# Editing a minibinder against a Streptomyces protein

An aspartate lies among valine, isoleucine and threonine side chains on the strands of the target, a pyridoxamine 5'-phosphate oxidase family protein from Streptomyces. A 75-residue minibinder lays a helix across this surface and pairs its own strands with the target's. Every structure and every change in binding described here comes from calculation, with nothing measured.

Target sequence: MSTPPASLRMVEVSGAEALWLLEGSSLGRLVYTQRDLTVVRPGRHTWEFGRLVVRTPAPAAAVPATVTYHVDEIRVVGGTGWTVTVSGPVDVITDPDEAAHYQRTLAGWTHGPHDTLLRLHPKTVSGFRLARAEA

Starting binder: GLRPVTDPEEERIALSIAAIIDALLRAQGKKAKPMEILYIDPDDGSETLYTVYAYFDDDDDDDEGDATFEAYRND

In silico complex, binder last:
């Protein structure tokens, strides 16, 4: 086995700092369980009015009532960066005017027939700053 | 079969997945176990199945924690 183990030292940040890190980014990952498999799909997001809006190629029917959204910025060299995880109940945005608004402001994907807009209501927010464990 | 992750871009993905797994497992009690992750590539929608092993240092007095992750791609 030639792959070295990835070791992470994680230092928790406040929920407010975690949200500011998340707001300063636009690309993340929607995480949920489907048939005992953890599925990680891409998402683009924005933070508005205390809610996280996510545009994702995930089929709306596959998205459970509660999801996790994960955002990170990790540099492989040095192993530094940060992660933010937000979990909570989610609604599908179906109002046509609201959907059109987010479709103008969040980029879509070209690789699937699905274009789902979700509104995630944060119940838990956690964030960490990362460094590689010292040798 | 399982193949080790050796590509630098795939290593970045594996680190992100490891951070996701760490967040999920903190609420469940930290134990070493394999996890299967279906990752959908944001650029082309391709699916990759990873098996990730996580090993946690059990340190009661520290908000910091070390974790070791090994990632394998299932082809």
């Amino acid at each position: 086995m030639s792959t070295p183990p990835a070791s992470l030292r994680m230092v928790e940040v406040s929920g407010a700092e975690a949200l500011w890190l998340l707001e300063g980014s636009s690309l993340g990952r929607l995480v949920y369980t489907q048939r005992d498999l953890t599925v990680v799909r891409p998402g683009r997001h924005t933070w508005e009015f205390g809610r996280l809006v996510v545009r994702t190629p995930a089929p709306a029917a596959a998205v459970p009532a509660t999801v996790t959204y994960h955002v990170d910025e990790i540099r492989v060299v040095g192993g530094t960066g940060w992660t933010v995880t937000v979990s909570g109940p989610v609604d599908v945005i179906t109002d046509p005017d609201e959907a059109a608004h987010y479709q103008r402001t969040l980029a879509g994907w070209t690789h699937g027939p699905h274009d789902t807009l979700l509104r995630l209501h944060p119940k838990t927010v956690s964030g960490f700053r990362l460094a590689r464990a010292e040798a | 079969g399982l193949r080790p992750v050796t590509d630098p871009e795939e290593e970045r993905i594996a680190l992100s997945i490891a951070a996701i797994i760490d967040a999920l497992l903190r609420a469940q009690g930290k134990k070493a176990k394999p996890m299967e992750i279906l990752y959908i590539d944001p650029d082309d929608g391709s699916e990759t199945l990873y098996t990730v092993y996580a090993y946690f240092d059990d340190d009661d007095d520290d908000d910091e924690g070390d974790a070791t992750f090994e990632a394998y791609r299932n082809d």

Each design edits the binder and is compared with the working design, the best one so far.

1. With phenylalanine in place of Ile20 and alanine in place of Met35, predicted affinity falls, and the starting binder remains the working design. Ile20, on the helix, rests against target Val31 and His70, while Met35 grazes target Thr38. A rigid ring may crowd the helix's seat, but the edited complex is modelled too uncertainly to tell.

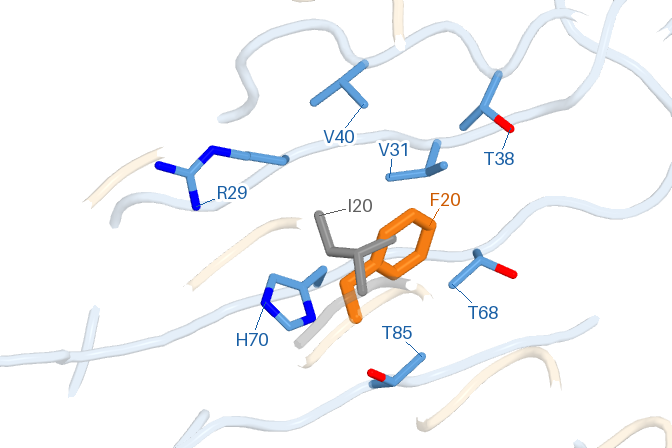
Phenylalanine (orange) in place of Ile20 (gray), with target residues including Val31 and His70 in blue. Here and below, any dashes link polar atoms that lie close in one sampled model; a bond that most other predictions lack is treated as absent in the text.

2. Glutamine in place of Glu64 and methionine in place of Tyr72 leave predicted binding about level, and neither is kept. The neutral amide gives up the loop's salt bridge to target Arg9, which suggests that this charge pair contributes little. Position 72 makes no lasting contact with either side chain.

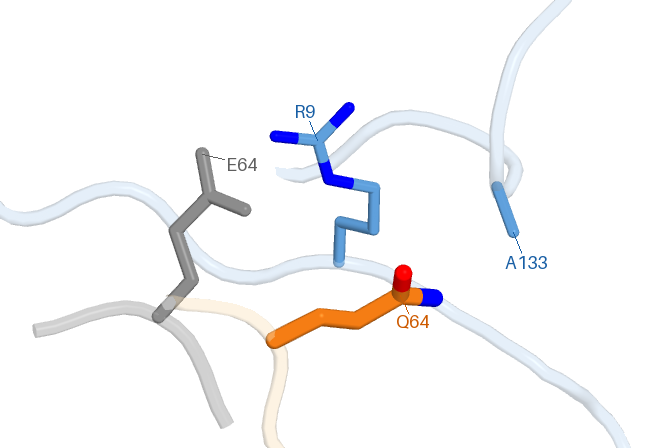
Glutamine in place of Glu64, the old binder overlaid on the new pose, with target Arg9 and Ala133.

3. Aspartate in place of Glu36 and leucine in place of Ile37 are expected to hurt, and are dropped. Both lie on the binder's second strand, where Ile37 contacts target Thr38 and Val40. No reliable pose emerges, but both replacements are generally poorer strand formers and might loosen the pairing.

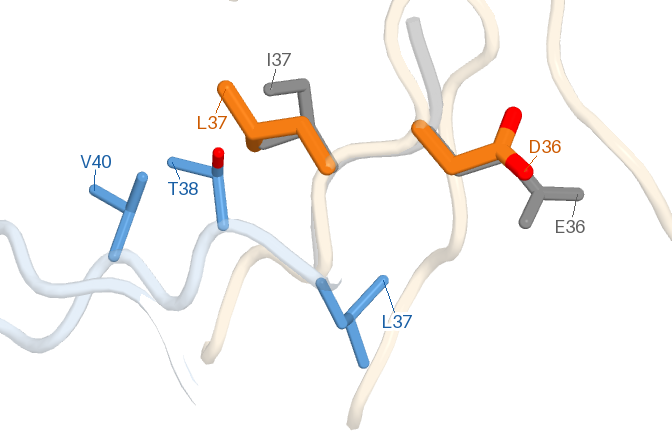
Leucine in place of Ile37 and aspartate in place of Glu36, with target Leu37, Thr38 and Val40.

4. Isoleucine in place of Glu11 and leucine in place of Asp22 are predicted to boost binding, giving a new working design. These helix positions now only brush target Val76 and Met10, respectively, though binder Leu24 gains contact with target Thr68 and binder Asp63 forms a backbone hydrogen bond with target Glu12. The benefit may come from removing charges beside nonpolar groups, since a carboxylate is costly to strip of water.

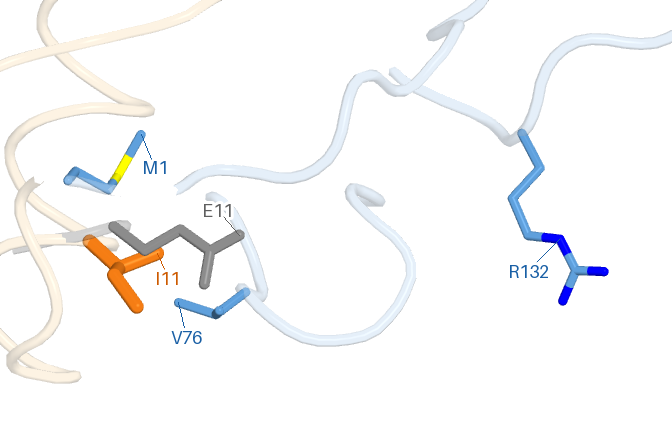
Isoleucine in place of Glu11, with target Met1, Val76 and Arg132.

5. Aspartate in place of both Glu64 and Gly65 is favored by the calculation and carried forward. Position 64 loses its salt bridge to target Arg9 and its contact with target Val11. Asp65 keeps the backbone hydrogen bond to target Met10 and now also lies against that residue. Replacing a flexible glycine may steady the loop, though neither edit is tested alone.

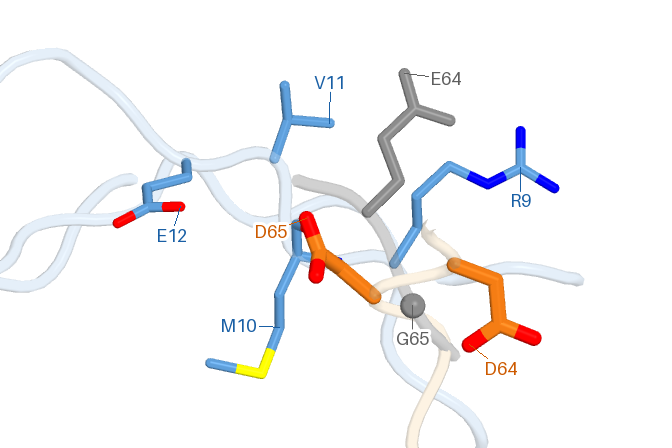
Aspartate in place of Gly65 and Glu64, with target Arg9, Met10, Val11 and Glu12.

6. With phenylalanine in place of Ser16 and glutamine in place of Asp44, predicted affinity falls sharply, so the working design stands. Ser16 hydrogen-bonds to target Asp72, the aspartate beneath the helix. Phenylalanine cannot make that bond and could bury the charge without a partner. The new pose is uncertain, however, and losing Asp44, near target His111, may also matter.

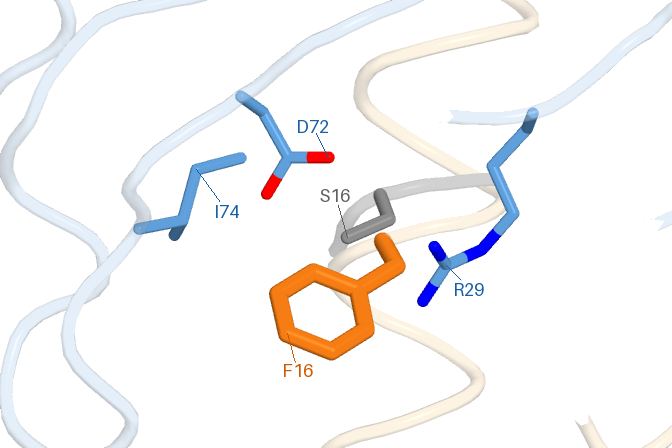
Phenylalanine in place of Ser16, with target Arg29, Asp72 and Ile74.

7. Valine in place of Leu38 and glutamate in place of Asp41 make little predicted difference and are set aside. Valine preserves the contacts with target Leu37 and Val39 and the backbone hydrogen bonds to target Thr38 and Val40, which require no particular side chain. Either acid at position 41 merely skims target His111.

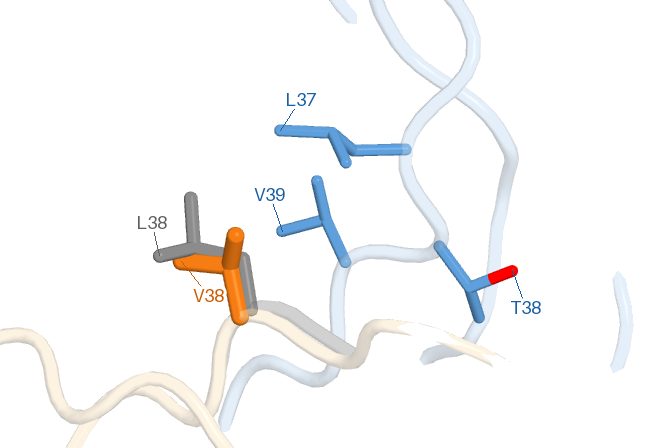
Valine in place of Leu38, with target Leu37, Thr38 and Val39.

8. Isoleucine in place of Asp44 and valine in place of Gly45 are predicted to diminish binding greatly, and are discarded. Position 44 loses a faint contact with target His111, and binder Ile20 leaves target Val40, hardly enough to explain the result. Aspartate and glycine suit tight turns, so branched replacements may strain the entry to the third strand.

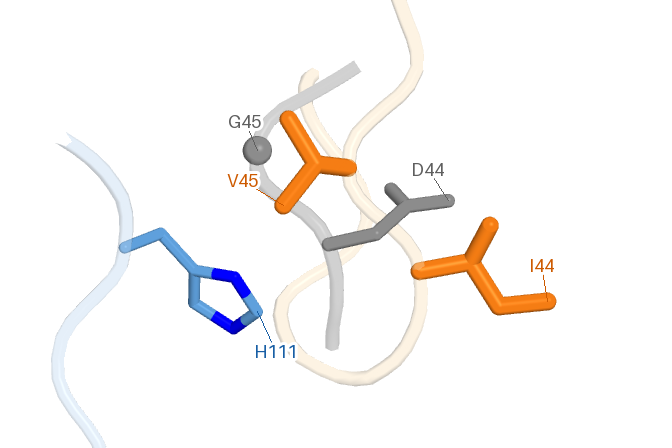
Valine in place of Gly45 and isoleucine in place of Asp44, with target His111.

9. Glutamine in place of both Leu24 and Met35 is expected to help, and both edits join the working design. Position 24, on the helix, stays at the fringe of target Thr68, while position 35 eases away from target Thr38. The contacts do not explain the gain; perhaps polar amides suit these partly exposed edges.

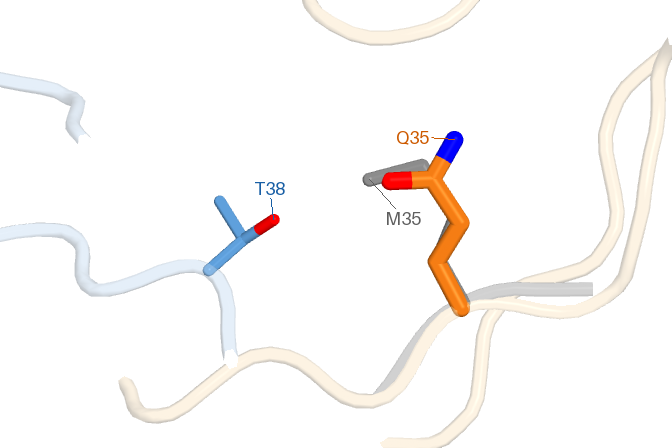
Glutamine in place of Met35, with target Thr38.

10. Valine in place of Ala19 and phenylalanine in place of Asp65 are disfavored by the calculation and left behind. Valine reaches target His70 as well as Thr83, and the ring reaches target Phe128 as well as Met10. Meanwhile binder Leu22 loses its hold on target Met10, so the added bulk may displace packing that already fits.

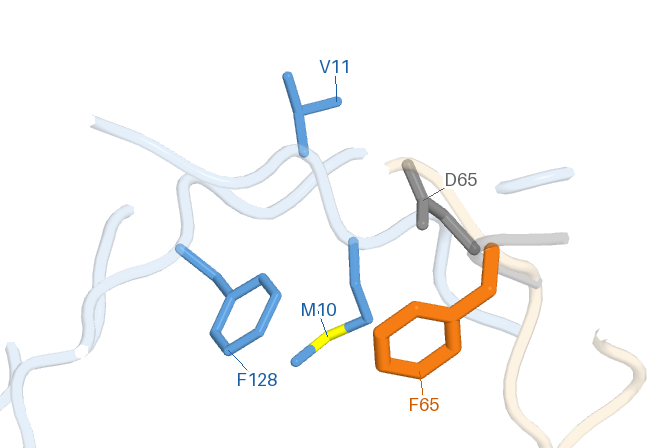
Phenylalanine in place of Asp65, with target Met10, Val11 and Phe128.

11. With lysine in place of Tyr39 and leucine in place of Phe56, predicted affinity falls steeply, and neither is retained. Tyr39, on the second strand, leans on target Val40, whereas lysine brings a positive charge close to target Arg29. On the third strand, Leu56 loses the ring's contact with target Met10. Repulsion and lost packing plausibly add together.

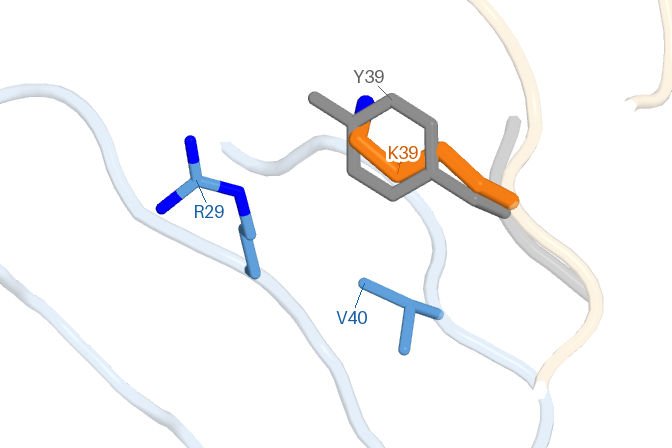
Lysine in place of Tyr39, with target Arg29 and Val40.

12. Leucine in place of Phe56, now with histidine in place of Tyr72, is expected to hurt, leaving the working design unchanged. Contact with target Met10 disappears again, while position 72 has no stable partner before or after. This points toward a role for Phe56, and the milder loss suggests that lysine adds its own penalty in design 11.

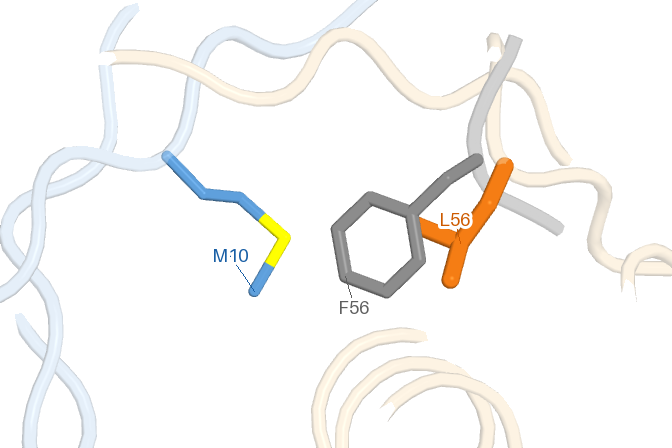
Leucine in place of Phe56, with target Met10.

13. Tyrosine in place of Pro42 and tryptophan in place of Phe56 are predicted to diminish binding, and are not adopted. Tyrosine spreads onto target Leu27 and Trp109 and hydrogen-bonds to target Gly28 and Arg29. Tryptophan keeps target Met10 and adds Phe128. These gains do not account for the outcome, which may reflect the loop's loss of a rigid proline or a poor fit for the larger ring.

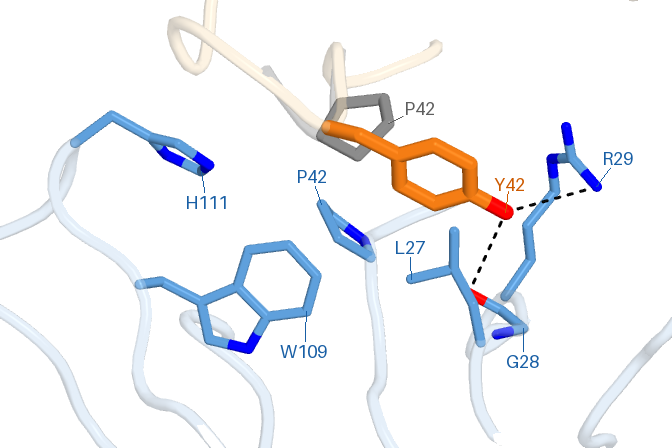
Tyrosine in place of binder Pro42, with target Leu27, Gly28, Arg29, Pro42, Trp109 and His111.

14. Serine in place of Pro4 and tyrosine in place of Glu36 are disfavored by the calculation, so both are dropped. Serine adds hydrogen bonds to the backbone of target Met1, Ser2 and Thr3, while position 36 keeps its backbone bond to target Thr38. Bonds to a probably mobile chain end may offer little over bonds to water.

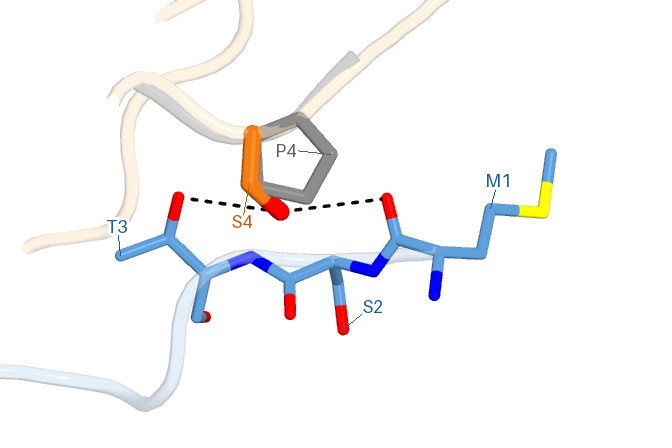
Serine in place of binder Pro4, with target Met1, Ser2 and Thr3.

15. Lysine in place of Leu15 and alanine in place of Leu22 are expected to hurt badly, and are rejected. Lysine still meets target Ile74 and extends to target Leu8 and Gly79, but carries a charge into nonpolar surroundings. Alanine still touches target Met10, with less surface to offer. Either edit could weaken the helix's hydrophobic face.

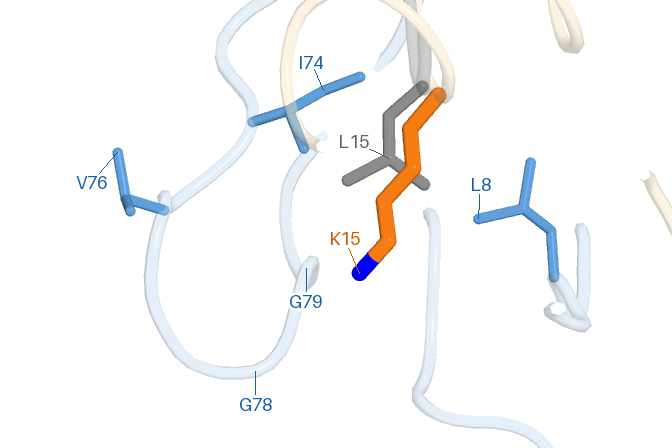
Lysine in place of Leu15, with target Leu8, Ile74, Val76 and Gly79.

16. With methionine in place of both Leu38 and Thr68, predicted affinity holds steady, and the working design is unchanged. Met38 reproduces leucine's packing and backbone bonds. Met68, on the fourth strand, extends from target Pro5 to Ala6 and Ser7, perhaps gaining only enough to pay for ordering a flexible side chain.

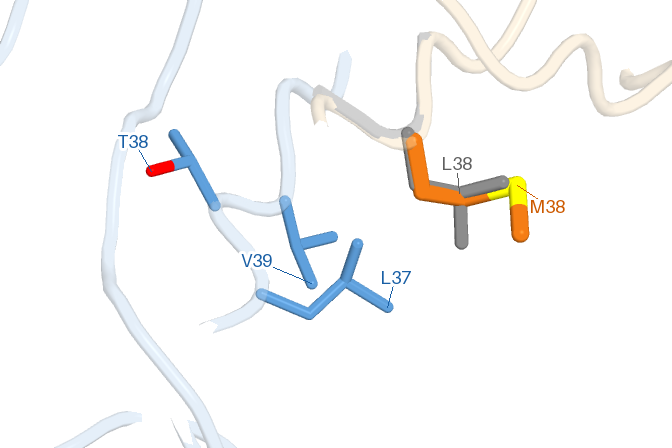
Methionine in place of Leu38, with target Leu37, Thr38 and Val39.

17. With leucine in place of Ile20 and tyrosine in place of Leu49, predicted affinity rises, and both are kept. Leu20 occupies the same spot on target Val31 and His70, and Tyr49, on the third strand, settles against target Leu37, which leucine scarcely reaches. Binder Ala19 and Ala23 gain contacts with target Leu130 and Phe128, respectively. A better-seated helix, the ring's reach or both could be responsible.

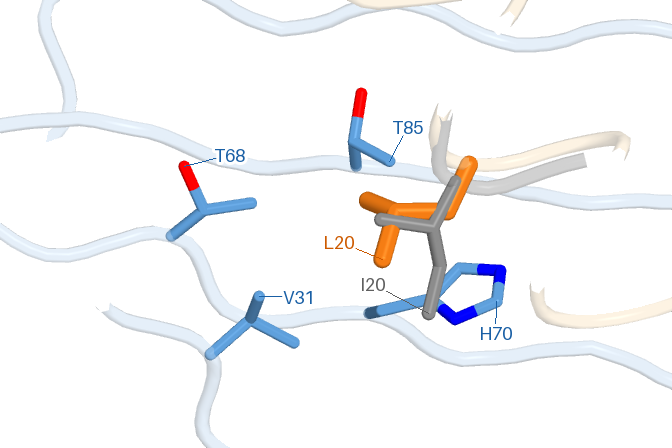
Leucine in place of Ile20, with target Val31, Thr68, His70 and Thr85.

18. Isoleucine in place of Phe69 and tyrosine in place of Glu70 are roughly neutral in the calculation and are not carried forward. Ile69 retains the backbone bond to target Ala6 and the packing against target Ala6 and Leu8. Tyr70 keeps target Pro5 but leaves target Pro4. Pairing seems to matter more here than exact side-chain shape.

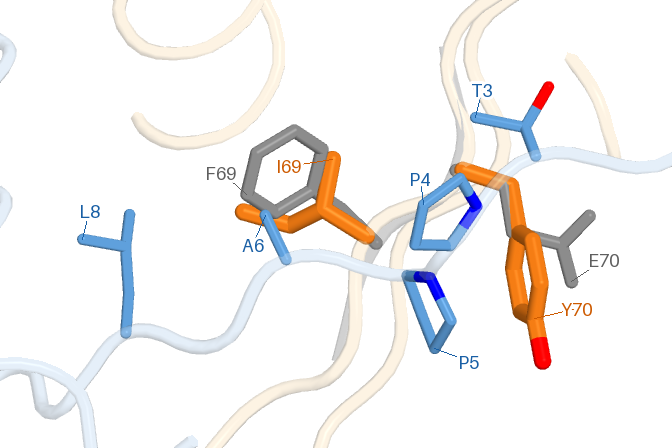
Isoleucine in place of Phe69 and tyrosine in place of Glu70, with target Pro4, Pro5, Ala6 and Leu8.

The best overall is design 17, predicted to bind far better than the starting binder. It carries Ile11, Leu20, Leu22, Gln24, Gln35, Tyr49, Asp64 and Asp65.

Final binder: GLRPVTDPEEIRIALSIAALILAQLRAQGKKAKPQEILYIDPDDGSETYYTVYAYFDDDDDDDDDDATFEAYRND

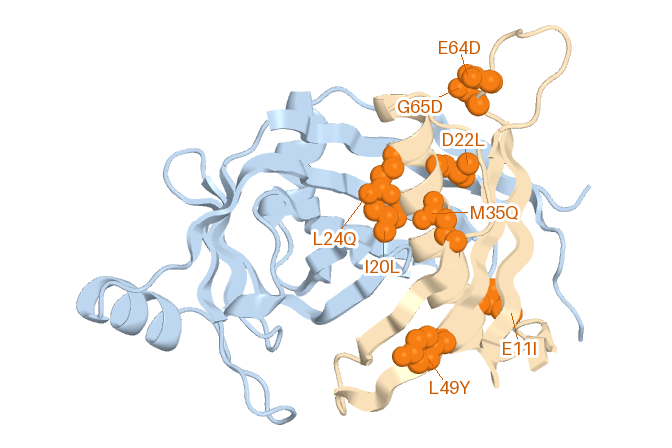
The final complex, with the target pale blue, the binder pale orange and side chains that differ from the start as orange spheres.

The predictions favor a binder that pairs with two stretches of target backbone: binder positions 36, 38 and 40 with target Thr38 and Val40, and binder positions 65, 67 and 69 with target Met10, Leu8 and Ala6. Positions 38 and 69 accept different hydrophobic side chains. On the helix, the favored pattern is leucine at 15, 20 and 22, a small alanine at 19, and Ser16 as partner to target Asp72. Aromatic residues at 39, 49 and 56 appear to suit target Val40, Leu37 and Met10, respectively, while positions 24, 35 and 65 can be polar.

Because the edits come in pairs, each single-position preference is an inference. On that footing, the predictions argue against positive charge near target Arg29 or Ile74, bulky rings at binder positions 16 and 20, and disturbing binder Pro42, Asp44 and Gly45. They favor keeping the strands paired and the helix snugly seated over adding contacts for their own sake.